# A nanobody against the helical face of TnpV

The site on TnpV, a protein from a Clostridiaceae bacterium, posed a problem of mixed chemistry. Its helices placed greasy side chains beside glutamates and lysines, so a binder had to cover nonpolar surface without leaving buried charges unpartnered. All structures and binding effects described here were computed, and none was checked by experiment.

Target: MKTLFEESDGTYKTQNNYLISDLVLSTETELSLGKYAMIHRAYLEQHKRIVDNNLLASGKLDEYLYEIEQTALVKLKNITKQIAIKQGVTELLKVKDQIQWVRLINNIKNQAEEIIFSELIYK

Starting nanobody: QVQLQESGGGLVQTGGSLRLSCKASGRTSNIFRMAWSRQAPGKQREFVASINWALGTTYYSGSVKGRFTVSRDNAKETVYLQMNDLKPEDSAVYYCAATSGYSFGENIEDYEYWGRGTQVTVSS

Structure prediction before any mutation:
Amino acid sequence: MKTLFEESDGTYKTQNNYLISDLVLSTETELSLGKYAMIHRAYLEQHKRIVDNNLLASGKLDEYLYEIEQTALVKLKNITKQIAIKQGVTELLKVKDQIQWVRLINNIKNQAEEIIFSELIYK
Amino acid sequence: QVQLQESGGGLVQTGGSLRLSCKASGRTSNIFRMAWSRQAPGKQREFVASINWALGTTYYSGSVKGRFTVSRDNAKETVYLQMNDLKPEDSAVYYCAATSGYSFGENIEDYEYWGRGTQVTVSS
């Protein structure tokens, strides 16, 4: 998987001499899929079979999963920032007590991820 | 759980411009995509434009591409439709829509929440 993406400048999808990985995915959007897209696809397969079937039949599944992944990444960044502001976790704290800052940021990222799962991924 | 309220409709001459607004309220954090559709008398409701709430990526129907622009302001929980170079065939009731689930953007059947609509009338 890594070699096609890394050798092909990650953002281009027109190289027809590369093969899709052992999983059946479109080459045009496979390079953008990540953790959230894969978890969401598994959810669709288990709990939203009509939706999953419609996406497969229309040929739009990879494009949809790419959009889900990008949406999740943007939401993670924004929610983490919002919670950090509310809890007073600042760059000044990072300078004064880096270990505490890292602990607080990791807790905030976990909180943000839980929100993303409930609002976007497990729906 | 999401309520949508359109505003900004009215009467405008051919070639003119209008800006529609759609204020969202309720559980807006769950919104995945918002869209505009329209329905002229005697016609089926048709897709106009959509925007991914978090990413801001947009999609347009062919009939409005290049003339209409959809945008959003997440802080105000509002989506806008800037309509330029208006034509009589753009006359319709314009509806705001939202979905919290998956969406292709252009498929109006995917949208769960709908506003009451705002009338746009383009005179010759």

Numbering runs sequentially along each chain, without an antibody scheme. Every swap was made in the nanobody and compared with the working design, the best so far.

## CDR1 and the flanking loops

Round 1 introduced N30S/F32Y/F104M, which the calculation favored. Like the phenylalanine, Y32 lay against target E67, I68, T71 and L120, but it added a hydrogen bond to E67. M104 in CDR3 covered target K60, E63 and Y64, where F104 had covered L55 and K60. Position 30 only grazed the target before and after. Target E67 also exchanged a hydrogen bond from binder N52 for one from T57. No single swap could be credited, and all three entered the working design.

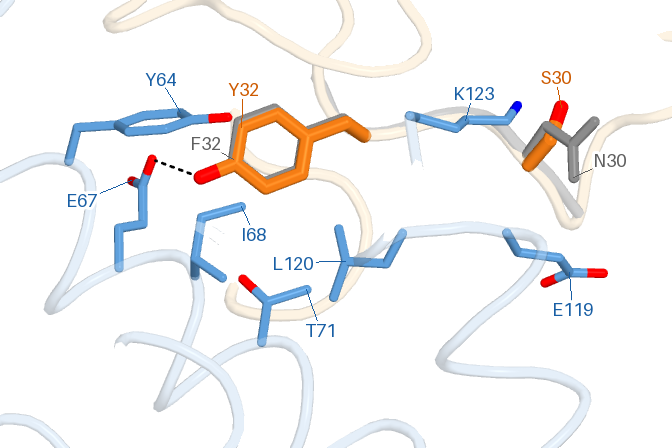
F32Y and N30S near target Y64, E67, I68, T71, E119, L120 and K123, with old side chains gray, new ones orange and target residues blue. Only one of the repeated predictions is pictured each time, with dashes for its possible hydrogen bonds; only those that persist from model to model count as bonds in the text.

In round 2, S29R left the score about level. Serine had hydrogen-bonded to target E119 and, through its backbone, to K75. Arginine formed a salt bridge with E119 but gave up the K75 bond, apparently an even trade. Serine stayed.

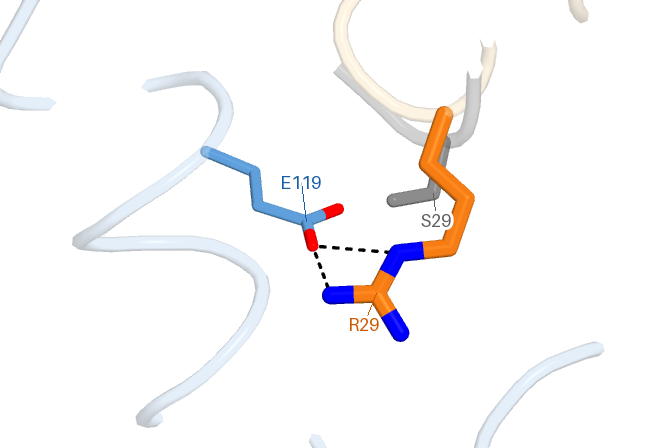
S29R beside target E119.

## CDR3 and the tip of CDR2

Round 3, A54Q/Y102E/S103K, was strongly disfavored by the calculation. Binder A54 and S103 had made only glancing contact, whereas Y102 had rested on target L44, K48, V51 and K123. The variant had no reliable docking position. New charges beside partly nonpolar surface may have been costly, but the swaps could not be separated.

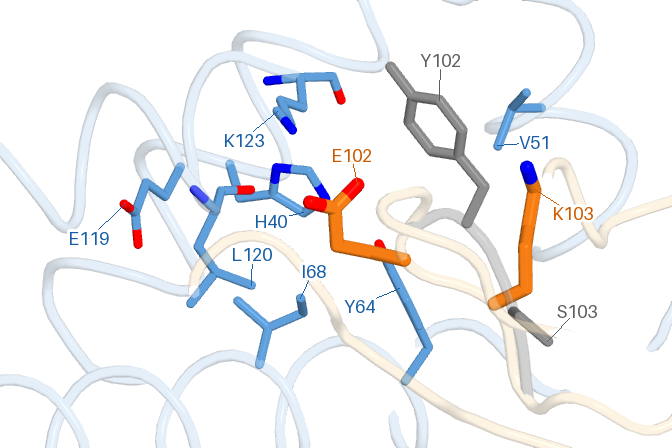
Y102E and S103K, overlaid on the earlier design's pose, near target V51, Y64, I68 and K123.

The A54P/G101S/Y102R combination of round 4 was inferior by the score. P54 reached target T71 and K75, while position 101 still had no lasting contact. R102 settled against target Y64, I68 and L120, bringing its positive charge near K123. Binder L55 also lost its hold on target T71 and V74, and S29 its bond to K75. Either repulsion or these losses could have contributed.

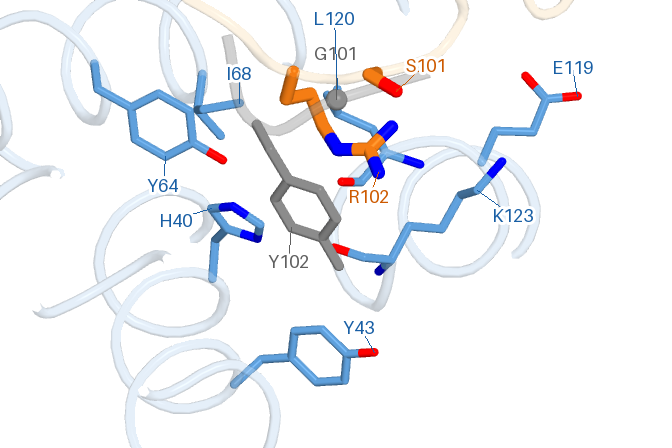
Y102R and G101S near target Y64, I68, L120 and K123.

Round 5 tried A54D, and the calculation was essentially indifferent. Alanine had only brushed target T71, V74 and K75; aspartate leaned on T71 and K75 and formed a salt bridge with the lysine. The cost of stripping water from the charges plausibly offset their attraction. Alanine remained.

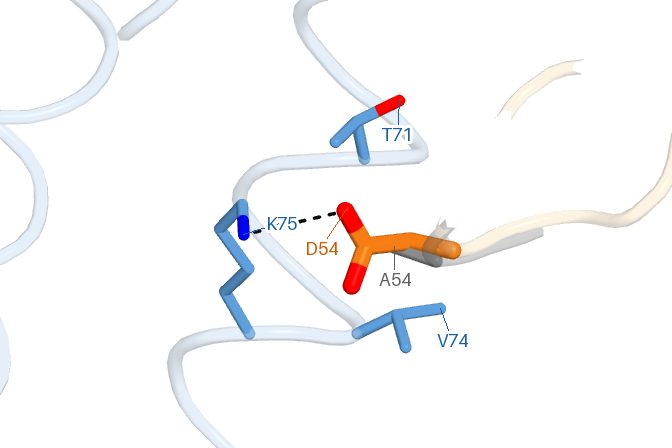
A54D beside target T71, V74 and K75.

## Around target E67 and T71

R33V, in round 6, proved far inferior by the score. Arginine had formed a salt bridge with target E67, while the short, neutral valine made no sustained contact. Binder Y102 also lost its bond to the backbone of target K123. The likely lesson was that E67, surrounded by nanobody residues, needed a countercharge.

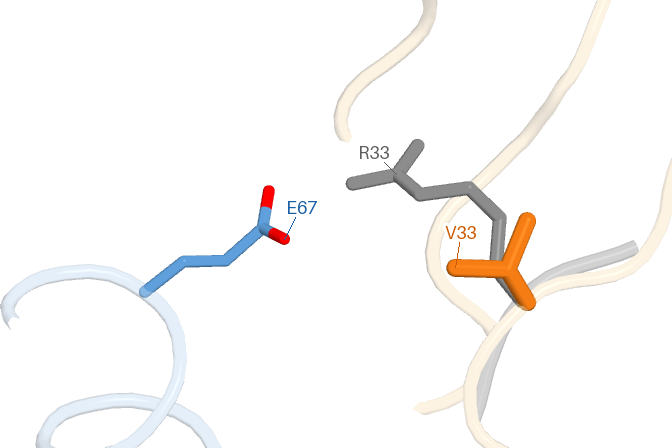
R33V opposite target E67.

The calculation heavily disfavored round 7's L55H. Binder L55 had fitted against target Q70, T71 and V74, and with histidine no dependable complex emerged. A flat, polar ring was probably a poor substitute for a branched hydrocarbon on this patch.

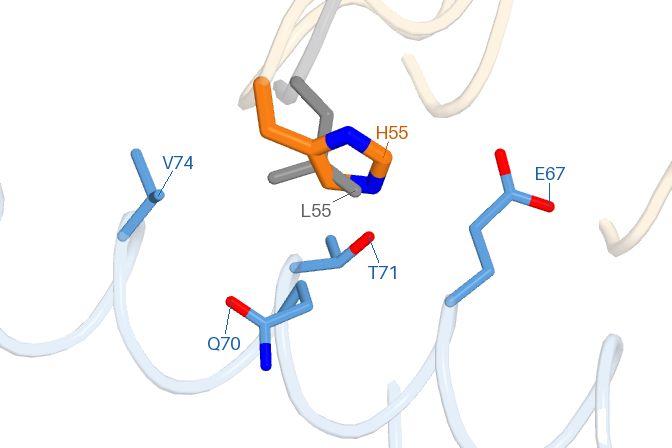
L55H near target E67, Q70, T71 and V74.

## The CDR1 and CDR3 contacts

Round 8 combined S29G/Y32G/Y102R and was much inferior by the score. It removed the serine hydroxyl at target E119, the ring spanning E67 to L120, and the ring on L44 and V51. The nanobody could no longer be placed with confidence. Losing Y32 was a reasonable suspect, though this round did not isolate it.

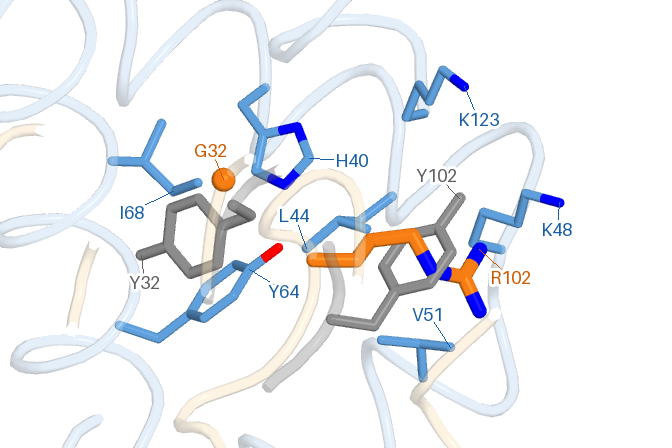
Y102R and Y32G near target L44, K48, V51, Y64, I68 and K123.

With S100Y in round 9, the score hardly moved. Serine already touched target K123; tyrosine kept that contact and added a backbone hydrogen bond. The larger ring reached no further target residue, which may be why it offered nothing. It was not retained.

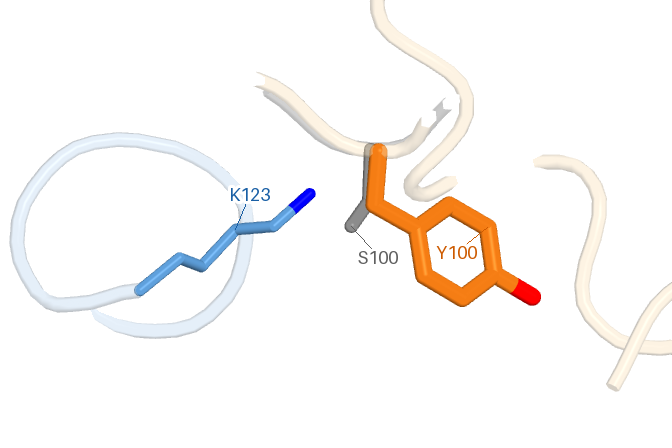
S100Y beside target K123.

Round 10 made Y102G, a swap favored by the calculation. Tyrosine had contacted target L44, K48, V51 and K123, with hydrogen bonds involving Y64 and the K123 backbone. Glycine merely skimmed Y64 and I68, and binder M104 slipped off target K60. The contacts did not explain the gain. Perhaps glycine let CDR3 adopt a less strained shape, which the glutamate and arginine tried earlier would not have offered. G102 joined the working design.

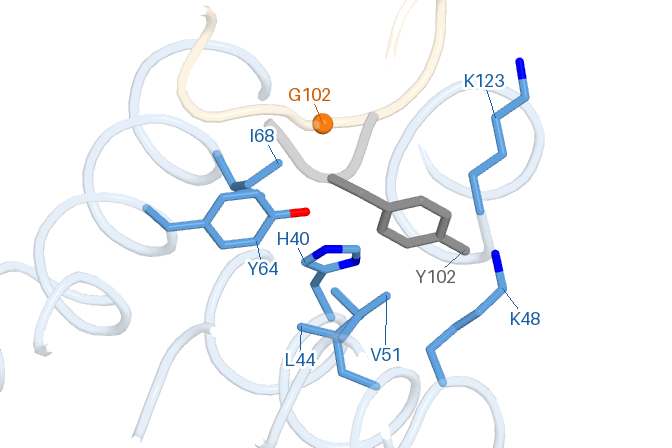
Y102G near target L44, K48, V51, Y64, I68 and K123.

## CDR1 and CDR2 along the central helix

In round 11, R33K came out superior by the score. Lysine preserved the salt bridge to target E67. Around it, binder M104 regained target K60, although T57 lost its bond to E67 and binder E106 sat near the like-charged target E63. Taken with the valine result, this suggested that positive charge mattered and that the slimmer lysine fitted more easily. K33 was carried forward.

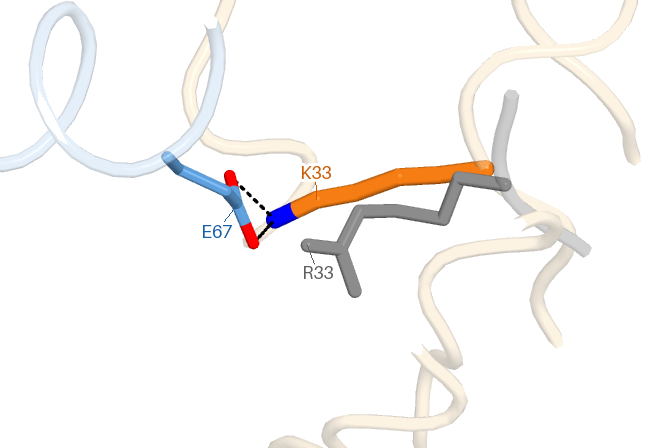
R33K opposite target E67.

Round 12's A54I was neither favored nor disfavored. Isoleucine turned alanine's light touch into packing against target T71 and V74. Since neither this nor the earlier aspartate helped, position 54 seemed to lie on a tolerant rim. Alanine was kept.

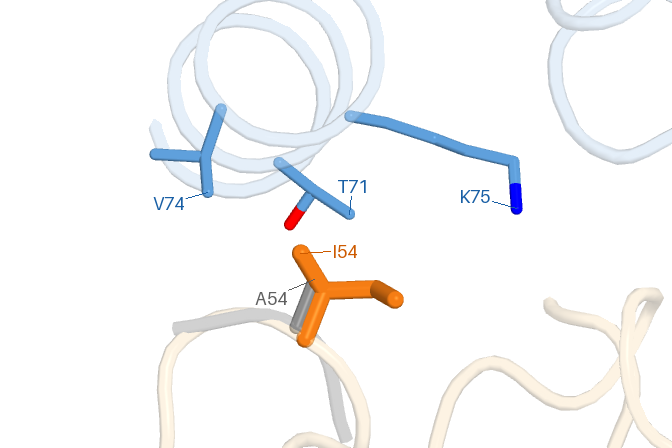
A54I beside target T71, V74 and K75.

N52Q followed in round 13 and was sharply disfavored. Asparagine had by now been hydrogen-bonding to both target E67 and T71. Glutamine kept only the T71 bond, and binder Y32 lost its packing on T71. The extra methylene probably put the amide out of register and disturbed its neighbors.

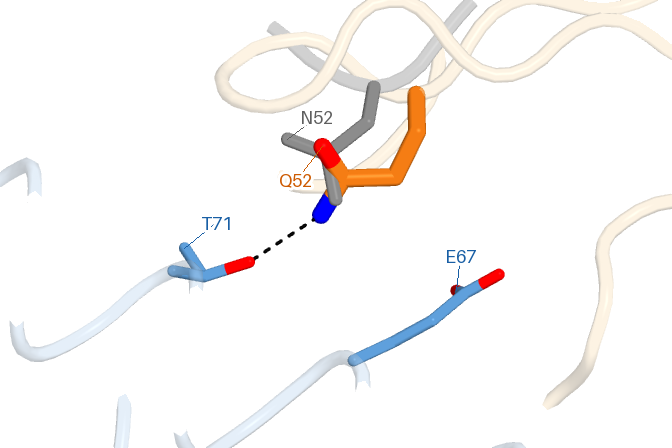
N52Q beside target E67 and T71.

Round 14, N52H, scored roughly even with the working design. Histidine also bonded only to target T71, but its ring lay against both E67 and T71. The asparagine's bond to E67 thus appeared replaceable, provided some contact with both residues survived. N52 stayed.

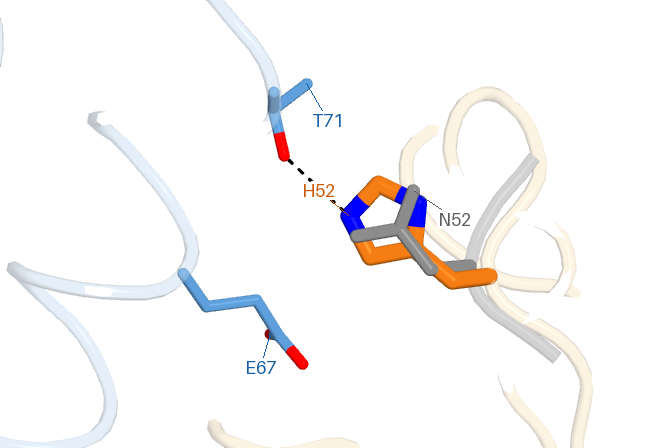
N52H beside target E67 and T71.

The calculation strongly disfavored Y32N in round 15. Tyrosine had spanned target Y64, E67, I68, T71 and L120 while hydrogen-bonding to E67. Asparagine reached only L120. This isolated swap argued that the site needed a large ring, and that a small polar group could not stand in for it.

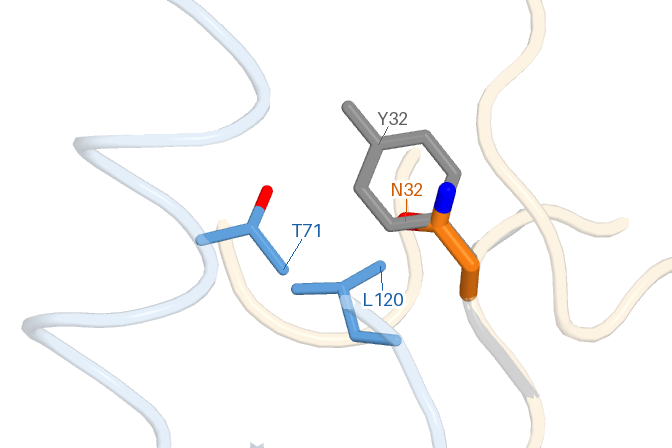
Y32N near target T71 and L120, with the old binder overlaid on the new pose.

Round 16 brought A54P/L55G/E106S, which was markedly inferior by the score. It stripped the leucine from target Q70, T71 and V74, constrained the adjacent backbone with proline, and removed binder E106, which had paired with target K60 despite lying near E63. No convincing binding mode remained. Leucine loss was a plausible cause given L55H, but the other swaps could have shared the blame.

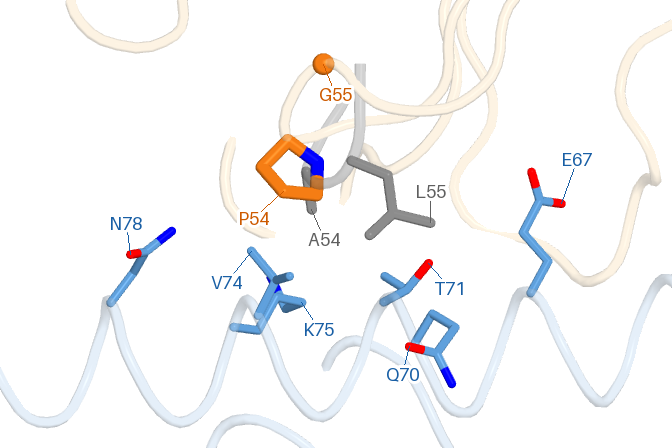
A54P and L55G, overlaid on the earlier design's pose, near target Q70, T71, V74 and K75.

## The complete interface

The best design overall came from round 11 and carried N30S/F32Y/R33K/Y102G/F104M. It was far superior to the start by the score, with a confidently predicted interface.

Final nanobody: QVQLQESGGGLVQTGGSLRLSCKASGRTSSIYKMAWSRQAPGKQREFVASINWALGTTYYSGSVKGRFTVSRDNAKETVYLQMNDLKPEDSAVYYCAATSGGSMGENIEDYEYWGRGTQVTVSS

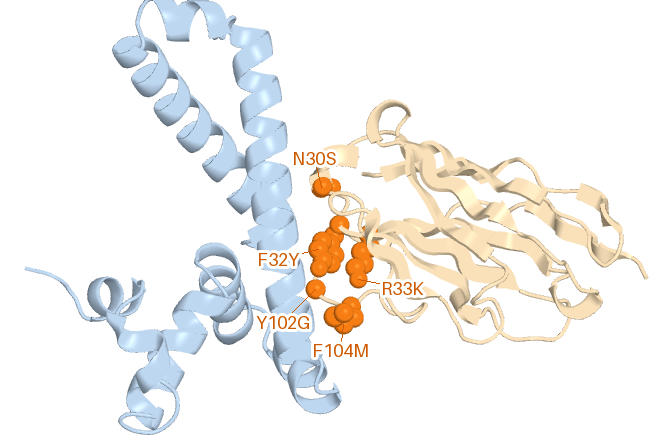
The final complex, with the target pale blue, the nanobody pale orange and side chains that differ from the start as orange spheres.

The predictions favored a binder centered on target E67 and T71. That meant a large aromatic at binder position 32, a positive charge at 33, preferably lysine, asparagine or histidine at 52, and leucine at 55 against target Q70, T71 and V74. In CDR3 they favored glycine at 102, whose backbone bonded to target Y64 in the final model.

At the edges, binder S29 held target K75 and E119, M104 covered K60, E63 and Y64, and E106 paired with K60, although the individual worth of these contacts was not established. Extra contacts from binder positions 29, 54 and 100 brought no predicted gain in binding.

The calculations argued against shrinking position 32, removing the charge at 33, putting glutamine at 52 or making 55 polar. Charged residues at 102 also warranted caution, though they were tried only alongside other swaps.